User: Here are the target, a GAF domain-containing protein from Myxococcota, and a 63-residue minibinder. How does the binder sit?

Target: MRAALDGERDAVAIEATLACLLWETLVQTNWCGFYRRVGDRTLAVGPYQGTMGCLRIDFDRGVCGACARTHEVQLVPDVSRFPGHIACDDRTRSELVVPVVVGGELRAVLDLDSPHLAAFDRAEADLLVALVADVFAGATF

Starting design: NEKARRRERQIESAAEGLRRQIDRMVAGGVDPGIVHVHEAVHTFLLPLLPAKRAARKRAEAAQ

Structure prediction before any mutation:
Amino acid sequence: MRAALDGERDAVAIEATLACLLWETLVQTNWCGFYRRVGDRTLAVGPYQGTMGCLRIDFDRGVCGACARTHEVQLVPDVSRFPGHIACDDRTRSELVVPVVVGGELRAVLDLDSPHLAAFDRAEADLLVALVADVFAGATF
Amino acid sequence: NEKARRRERQIESAAEGLRRQIDRMVAGGVDPGIVHVHEAVHTFLLPLLPAKRAARKRAEAAQ
Repeated sequence: MRAALDGERDAVAIEATLACLLWETLVQTNWCGFYRRVGDRTLAVGPYQGTMGCLRIDFDRGVCGACARTHEVQLVPDVSRFPGHIACDDRTRSELVVPVVVGGELRAVLDLDSPHLAAFDRAEADLLVALVADVFAGATF
Repeated sequence: NEKARRRERQIESAAEGLRRQIDRMVAGGVDPGIVHVHEAVHTFLLPLLPAKRAARKRAEAAQ
């Protein structure tokens, strides 16, 4: 059942693989990738698919920052109604951010952007939380 | 609507293609950690398939 520790454990390799697969399967996205925690309260862009986005995001800003601060999924059906939203791509209308918490420590966030309103729902968010927990179990950051 | 139908077809196609890719990866001896990431994504897609929705709807109607 739990053979997740066999083989590749490097977080960057897992992030790149997952971003690629999610980009190919969640066609509603215009950005799909990771922001990695660098230092105490800063996220830096990691592996991603889509148009070049923000390079760095402070924990105090944006949907990704809210996810990083709270360790909770951020499901935002309309970014224009999200106080402090960072418009790294002005085509984005909705966003879903999933935290990567390993050993009680925030390591990264998975960020999904869409040009469509309410492109992600609670069922997808819950399934992505489970997916992230599974693939990053035992990962080396 | 038409967007929802397109998304359902895309999810179904992705799951089918991913199943075949995983089978080839396993047969080819691809790194098990990478195979696992692919399997996890396939598992993520299963509840979203139209066939799963239809089967659940039939089970509910039979109660």

Advisor: All structures and binding outcomes here are computed, not measured. The binder has two helices joined by a loop. Helix 2 supplies most of the interface, laying V37, H38, V41, F44, L45, P47 and L48 along a largely hydrophobic surface that includes the target's L18, L21, L22, T25, L127 and L131. Binder H36 hydrogen-bonds to target D134, and binder D31, in the loop, to the backbone of target E8. From helix 1, R7 forms a salt bridge with target E124, while Q10 and A14 rest against the target's V27 and T25, respectively. This design is the first parent, against which variants are compared.

User: What does I22->V in helix 1 do?

Advisor: It is predicted to bind much more weakly. Neither side chain has a stable contact with the target, and although binder H36 stops resting against target D134, the contacts do not really explain so large a drop.

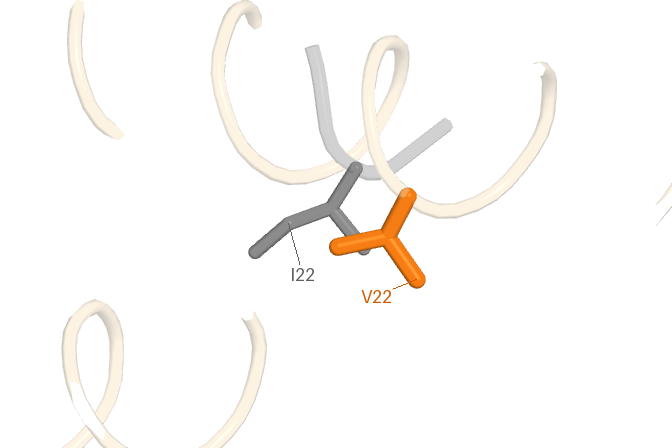
I22->V has no target residue near enough to draw; close-ups show the old side chain in gray, the new in orange and target residues in blue. The close-ups each come from a single predicted structure, whose polar contacts are dashed; the discussion ignores those that don't recur across predictions.

User: And L45->Q in helix 2?

Advisor: This is expected to reduce affinity sharply. The leucine lies against target T25, whereas the glutamine variant cannot be placed reliably on the target. Losing a nonpolar contact may matter in this parent, but there is no dependable structure to check.

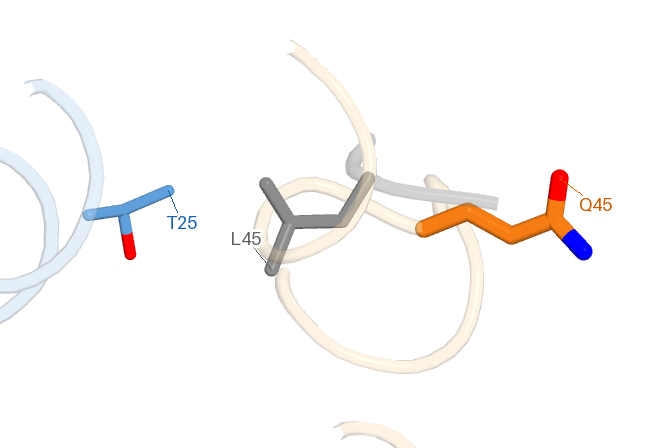
L45->Q is shown with target T25.

User: What about P47->E, also in helix 2?

Advisor: The variant is predicted to bind far more tightly and becomes the parent. Glutamate touches target L127 just as proline does, and binder H36 loses its packing with target D134. However, binder L48 now reaches target A123, K52 forms a salt bridge with target D121, and Q10 hydrogen-bonds to the backbone of target T25. Proline lacks the backbone NH that a helix needs, so removing it plausibly lets this stretch settle against the target.

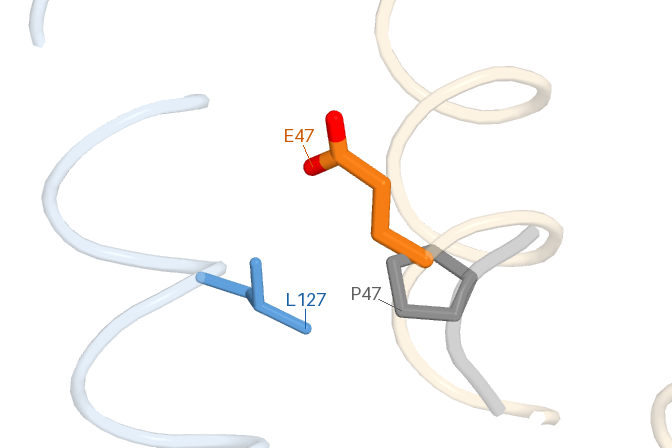
P47->E is shown with target L127.

User: How do D31->N, F44->L, L45->T and L48->F fare together?

Advisor: They rank far lower. Binder N31 and T45 keep their predecessors' contacts, but the smaller L44 no longer reaches target L26, and F48 trades the target's A123 for its T25 and L26. In helix 1, R7 loses its salt bridge and Q10 its contacts. Moving the aromatic ring along a turn may disturb the fit, though no single edit can be blamed.

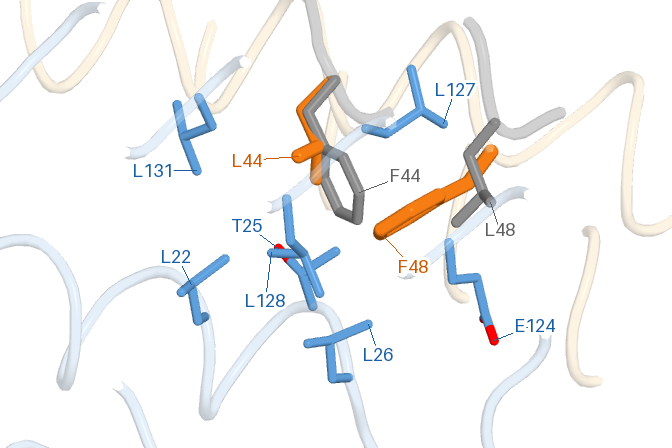
F44->L and L48->F are shown with target residues including T25, L26, L127 and L131.

User: What happens with R7->N, I34->V, V41->P and E47->V?

Advisor: The set is predicted to be very damaging, and no reliable bound structure emerges. It removes the arginine that pairs with target E124 and puts proline inside helix 2, where V41 meets target L21. Distortion of the main binding helix is a reasonable suspect, but remains a guess.

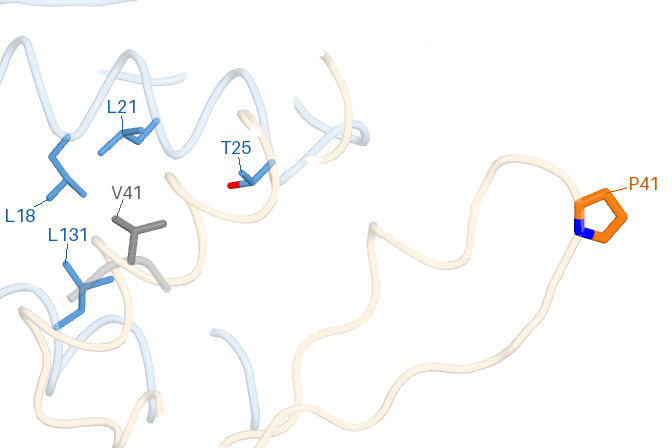
V41->P is overlaid on the parent's pose, with the target's L18, L21, T25 and L131.

User: And Q10->E, Q21->R, A27->G and V37->I?

Advisor: These are predicted to be tolerated, with no clear gain, so the parent stays. Binder E10 loses the hydrogen bond to the backbone of target T25, as expected without an amide donor, while R21 gains a salt bridge with target E24. Binder I37 exchanges the target's V135 for its I14, and position 27 stays off the interface. Gains and losses may cancel.

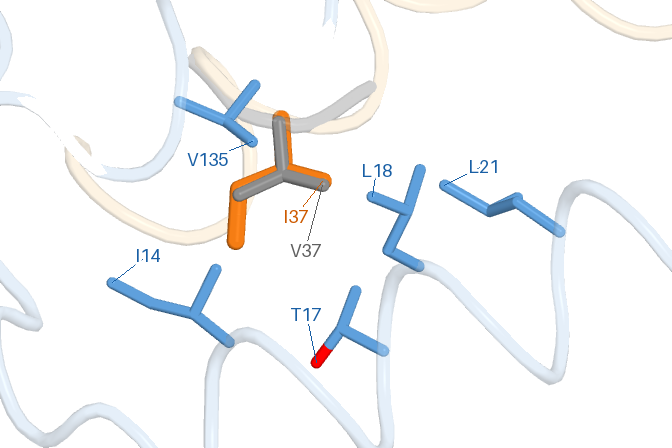
V37->I is shown with the target's I14, T17, L18, L21 and V135.

User: What does E39->Q in helix 2 change?

Advisor: Predicted affinity is essentially unchanged. Neither residue engages the target, so this charge appears dispensable. The edit is not kept.

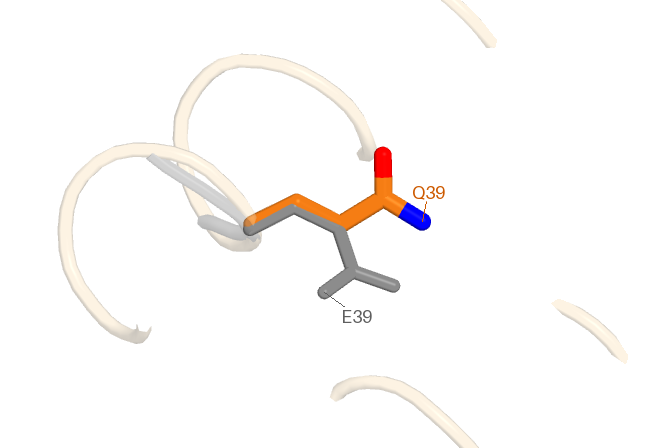
E39->Q is shown with no target residue in drawing range.

User: How about Q10->E, D31->K, P32->H and H38->I?

Advisor: Together they are predicted to diminish binding. Binder I38 still meets target L21, but K31 and H32 let go of the target's D6, G7 and E8, and E10 only grazes target V27. Small contact gains by binder I34 and F44 do not appear to compensate. Since Q10->E also occurs in a tolerated variant, the release at positions 31 and 32 is the likelier cause.

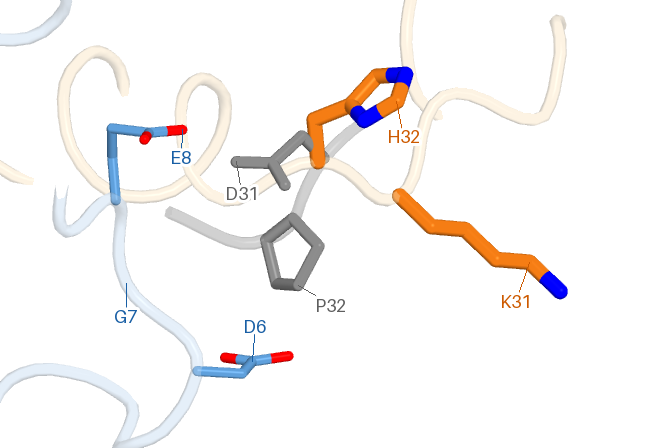
P32->H and D31->K are shown with the target's D6, G7 and E8.

User: What is the effect of D31->E, I34->T, L48->I and K52->R?

Advisor: They are expected to reduce affinity greatly. Binder R52 preserves the salt bridges with the target's D121 and E124, but I48 loses target A123, and both E31 and T34 come away from target E8. Binder Q10 and P32 also lose contacts. Glutamate keeps aspartate's charge, so length may matter at position 31, although the other edits confound this.

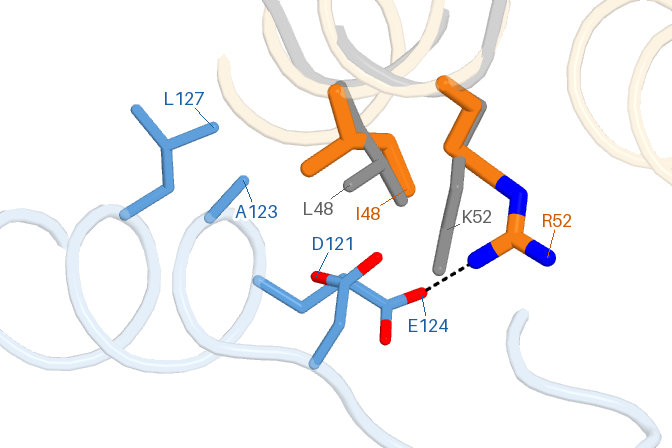
L48->I and K52->R are shown with the target's D121, A123, E124 and L127.

User: What does L45->Q do in the parent carrying E47?

Advisor: Here it ranks about level with the parent and is not adopted. Glutamine stays against target T25 and adds a hydrogen bond to it. Binder I11 and L18 gain contacts, while R7 loses its salt bridge and Q10 its hydrogen bond. The contrast with the starting design suggests that an interface with P47 replaced can absorb a polar residue here.

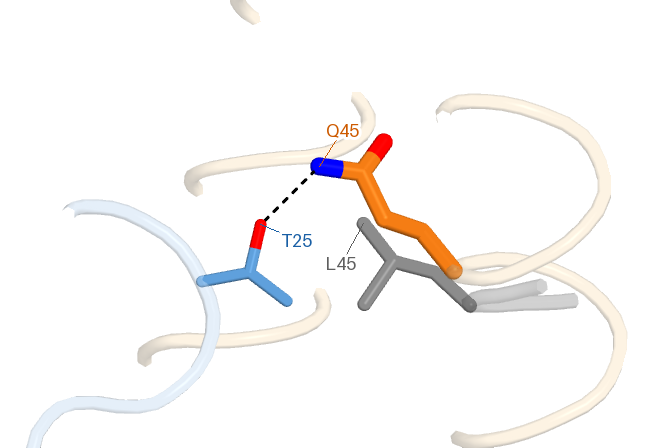
L45->Q is shown beside target T25.

User: And I34->L, early in helix 2?

Advisor: No real change in affinity is predicted. The side chain switches from the target's E8 to its T17, binder R7 gains a hydrogen bond to the backbone of target T25, and F44 reaches target L22. Either hydrophobic shape seems to fit, and I34 stays.

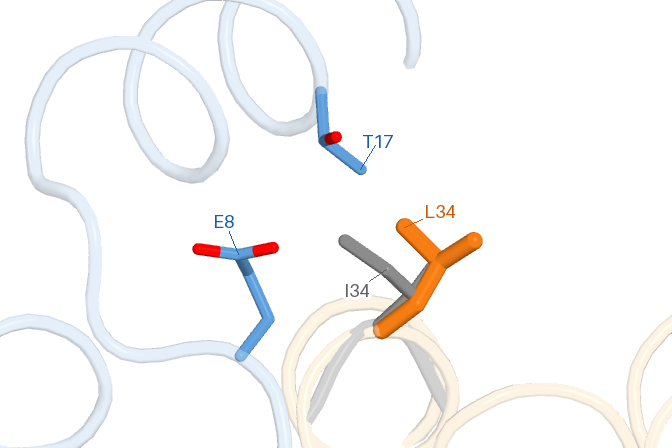
I34->L is shown with the target's E8 and T17.

User: What about V37->I by itself?

Advisor: It is predicted to be tolerated. Isoleucine keeps valine's contacts with the target's T17, L18 and V135 and extends to its I14. There seems to be room for the extra carbon but no reward, so V37 remains.

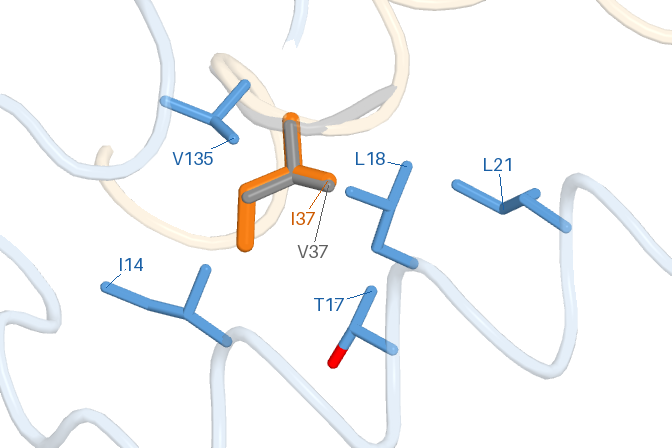
V37->I is shown among target residues including I14, T17, L18 and V135.

User: Does A62->R, near the C-terminus, matter?

Advisor: The variant ranks about the same and is set aside. Neither residue reaches the target. Binder Q10 loses its hydrogen bond to target T25, which suggests that bond is not essential.

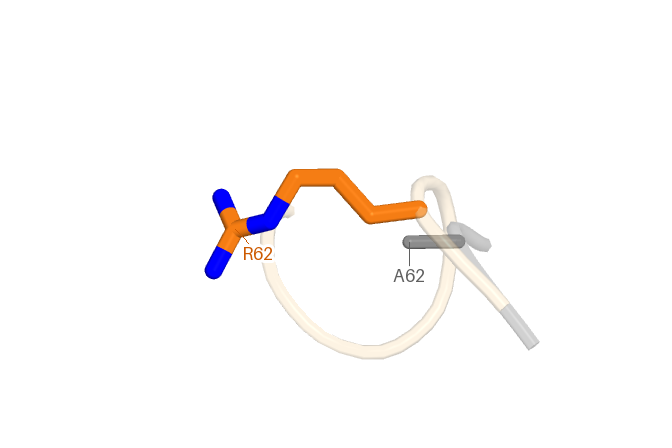
A62->R is shown without target residues, none being close enough.

User: And G33->F, near the start of helix 2?

Advisor: Predicted binding holds about steady, so G33 stays. Glycine only brushes the target, whereas the ring lies against the target's L5, G7, E8, R9 and I14. Meanwhile binder D31 loses its packing with target E8, and P32 with target G7. The ring may simply replace what its neighbours give up.

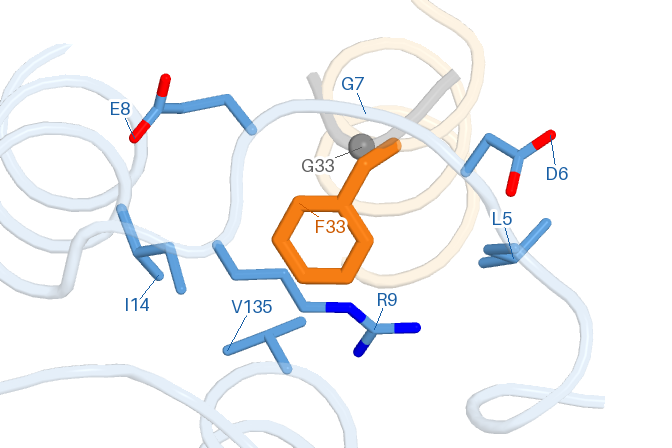
G33->F is shown with target residues including L5, G7, E8, R9 and I14.

User: What comes of I22->V, V30->E, E47->L and P50->E?

Advisor: This combination is expected to enhance affinity and becomes the parent. Of the edited residues, only L47 touches the target, offering a nonpolar partner to target L127. Binder H36 gains contact with target A4, and F44 with target L22, while K52 loses some packing with target E124. The leucine and the removal of another helical proline are both plausible contributors, but neither is isolated. I22->V is carried along despite its poor result in the starting design.

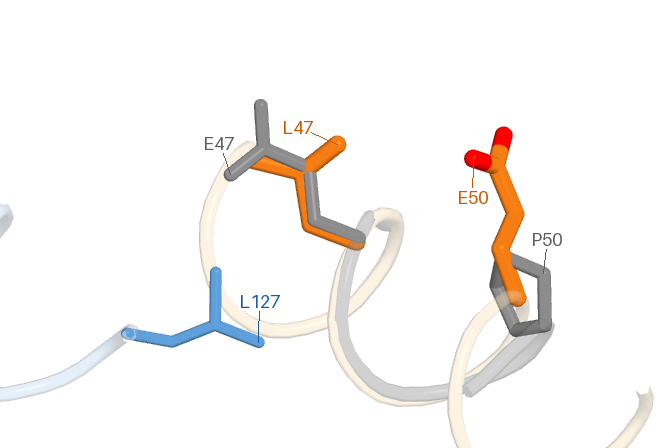
E47->L and P50->E are shown with target L127.

User: How do L18->I, D31->E, F44->L and L45->S compare?

Advisor: They are predicted to be severely damaging, leaving the binder's placement uncertain. In the parent, L18 only skims target L21, but D31 holds target E8, L45 covers target T25, and F44 sits among the target's L22, L26, L127, L128 and L131. Shrinking positions 44 and 45 together probably removes important hydrophobic surface, though the change at 31 may contribute.

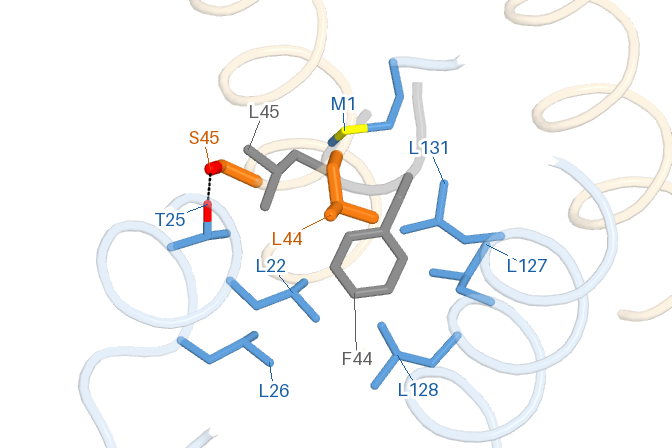
F44->L and L45->S are shown with target residues including L22, T25, L26, L127 and L131.

User: And Q10->K, A14->K, L18->F and L48->Y?

Advisor: The variant ranks much lower. Binder Y48 adds a hydrogen bond to target D121, and F18 meets the target's L21 and T25. Yet K10 leaves the target, K14 makes only glancing contact, R7 loses its salt bridge, and V41 and F44 lose the target's L131 and L22, respectively. The added bulk may push the binder out of its close fit.

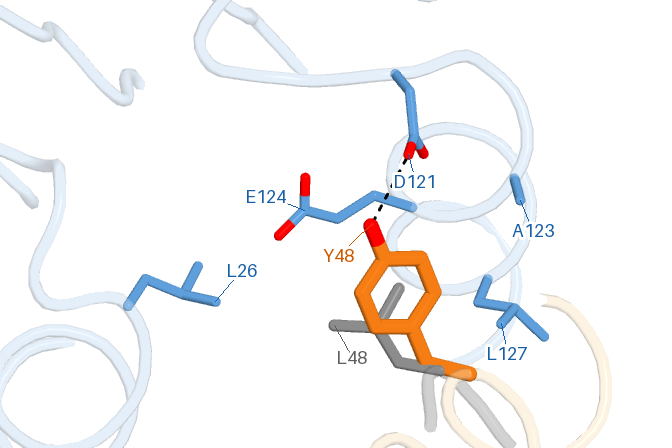
L48->Y is shown with the target's L26, D121, A123, E124 and L127.

User: What about L18->V in helix 1?

Advisor: It is predicted to be neutral and is not kept. A faint contact with target L21 becomes a faint one with target T25, consistent with a position on the rim of the interface.

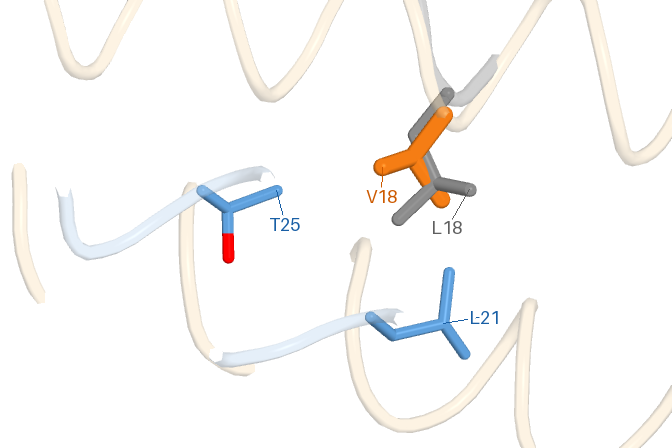
L18->V is shown with the target's L21 and T25.

User: What do Q10->N, D31->H, L45->Y and L47->Q do?

Advisor: They are predicted to diminish binding substantially, so the parent stands. Binder Y45 hydrogen-bonds to the backbone of target L21, and Q47 still touches target L127. But the shorter N10 loses its hydrogen bond, and H31, P32, I34 and H36 give up contacts with the target's A4, G7 and E8. That end of the interface appears to loosen, though the responsible edit is unclear.

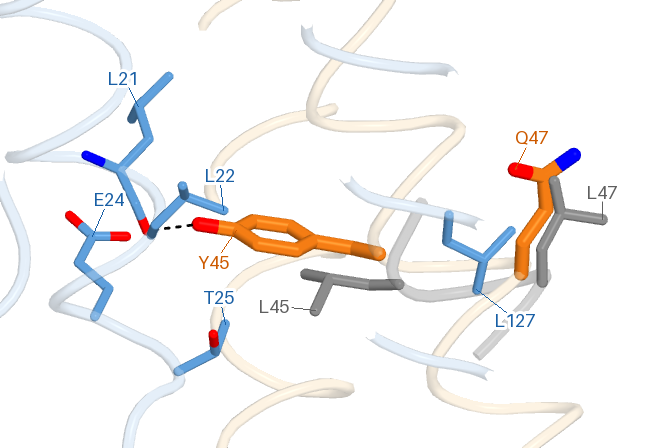
L45->Y and L47->Q are shown with target residues including L21, T25 and L127.

User: Which design comes out on top, and what does this target want?

Advisor: It is the starting design with I22->V, V30->E, P47->L and P50->E, predicted to bind far more tightly than the start, with a confidently modelled interface.

Final design: NEKARRRERQIESAAEGLRRQVDRMVAGGEDPGIVHVHEAVHTFLLLLLEAKRAARKRAEAAQ

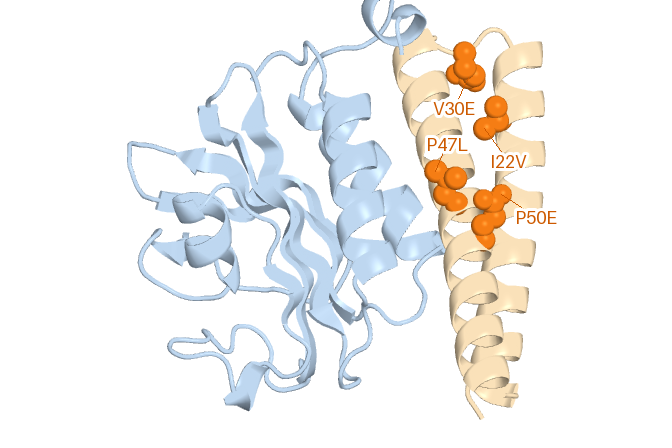
The final complex shows the target in pale blue, the binder in pale orange and side chains that differ from the start as orange spheres.

The predictions favor a regular helix 2 with a hydrophobic face: valine or isoleucine at binder position 37, valine at 41, phenylalanine at 44 and leucine at 48, covering the target's L18, L21, L22, L127 and L131. Position 47, beside target L127, does better with glutamate or leucine than with proline. Position 34 accepts isoleucine or leucine, and leucine at 45 is safer than glutamine, whose effect depends on the parent.

Around that core, the favored design has binder D31 and P32 against the target's G7 and E8, H36 hydrogen-bonded to target D134, and R7 and K52 supplying positive charge to the target's acidic E124 and D121 patch.

The predictions argue against proline in the binding stretch of helix 2. They also caution against replacing D31, shrinking F44, reshaping L48 or crowding helix 1 near A14, although those edits appear only in combinations. Extra contacts alone, as at binder positions 33 and 37, bring no predicted gain.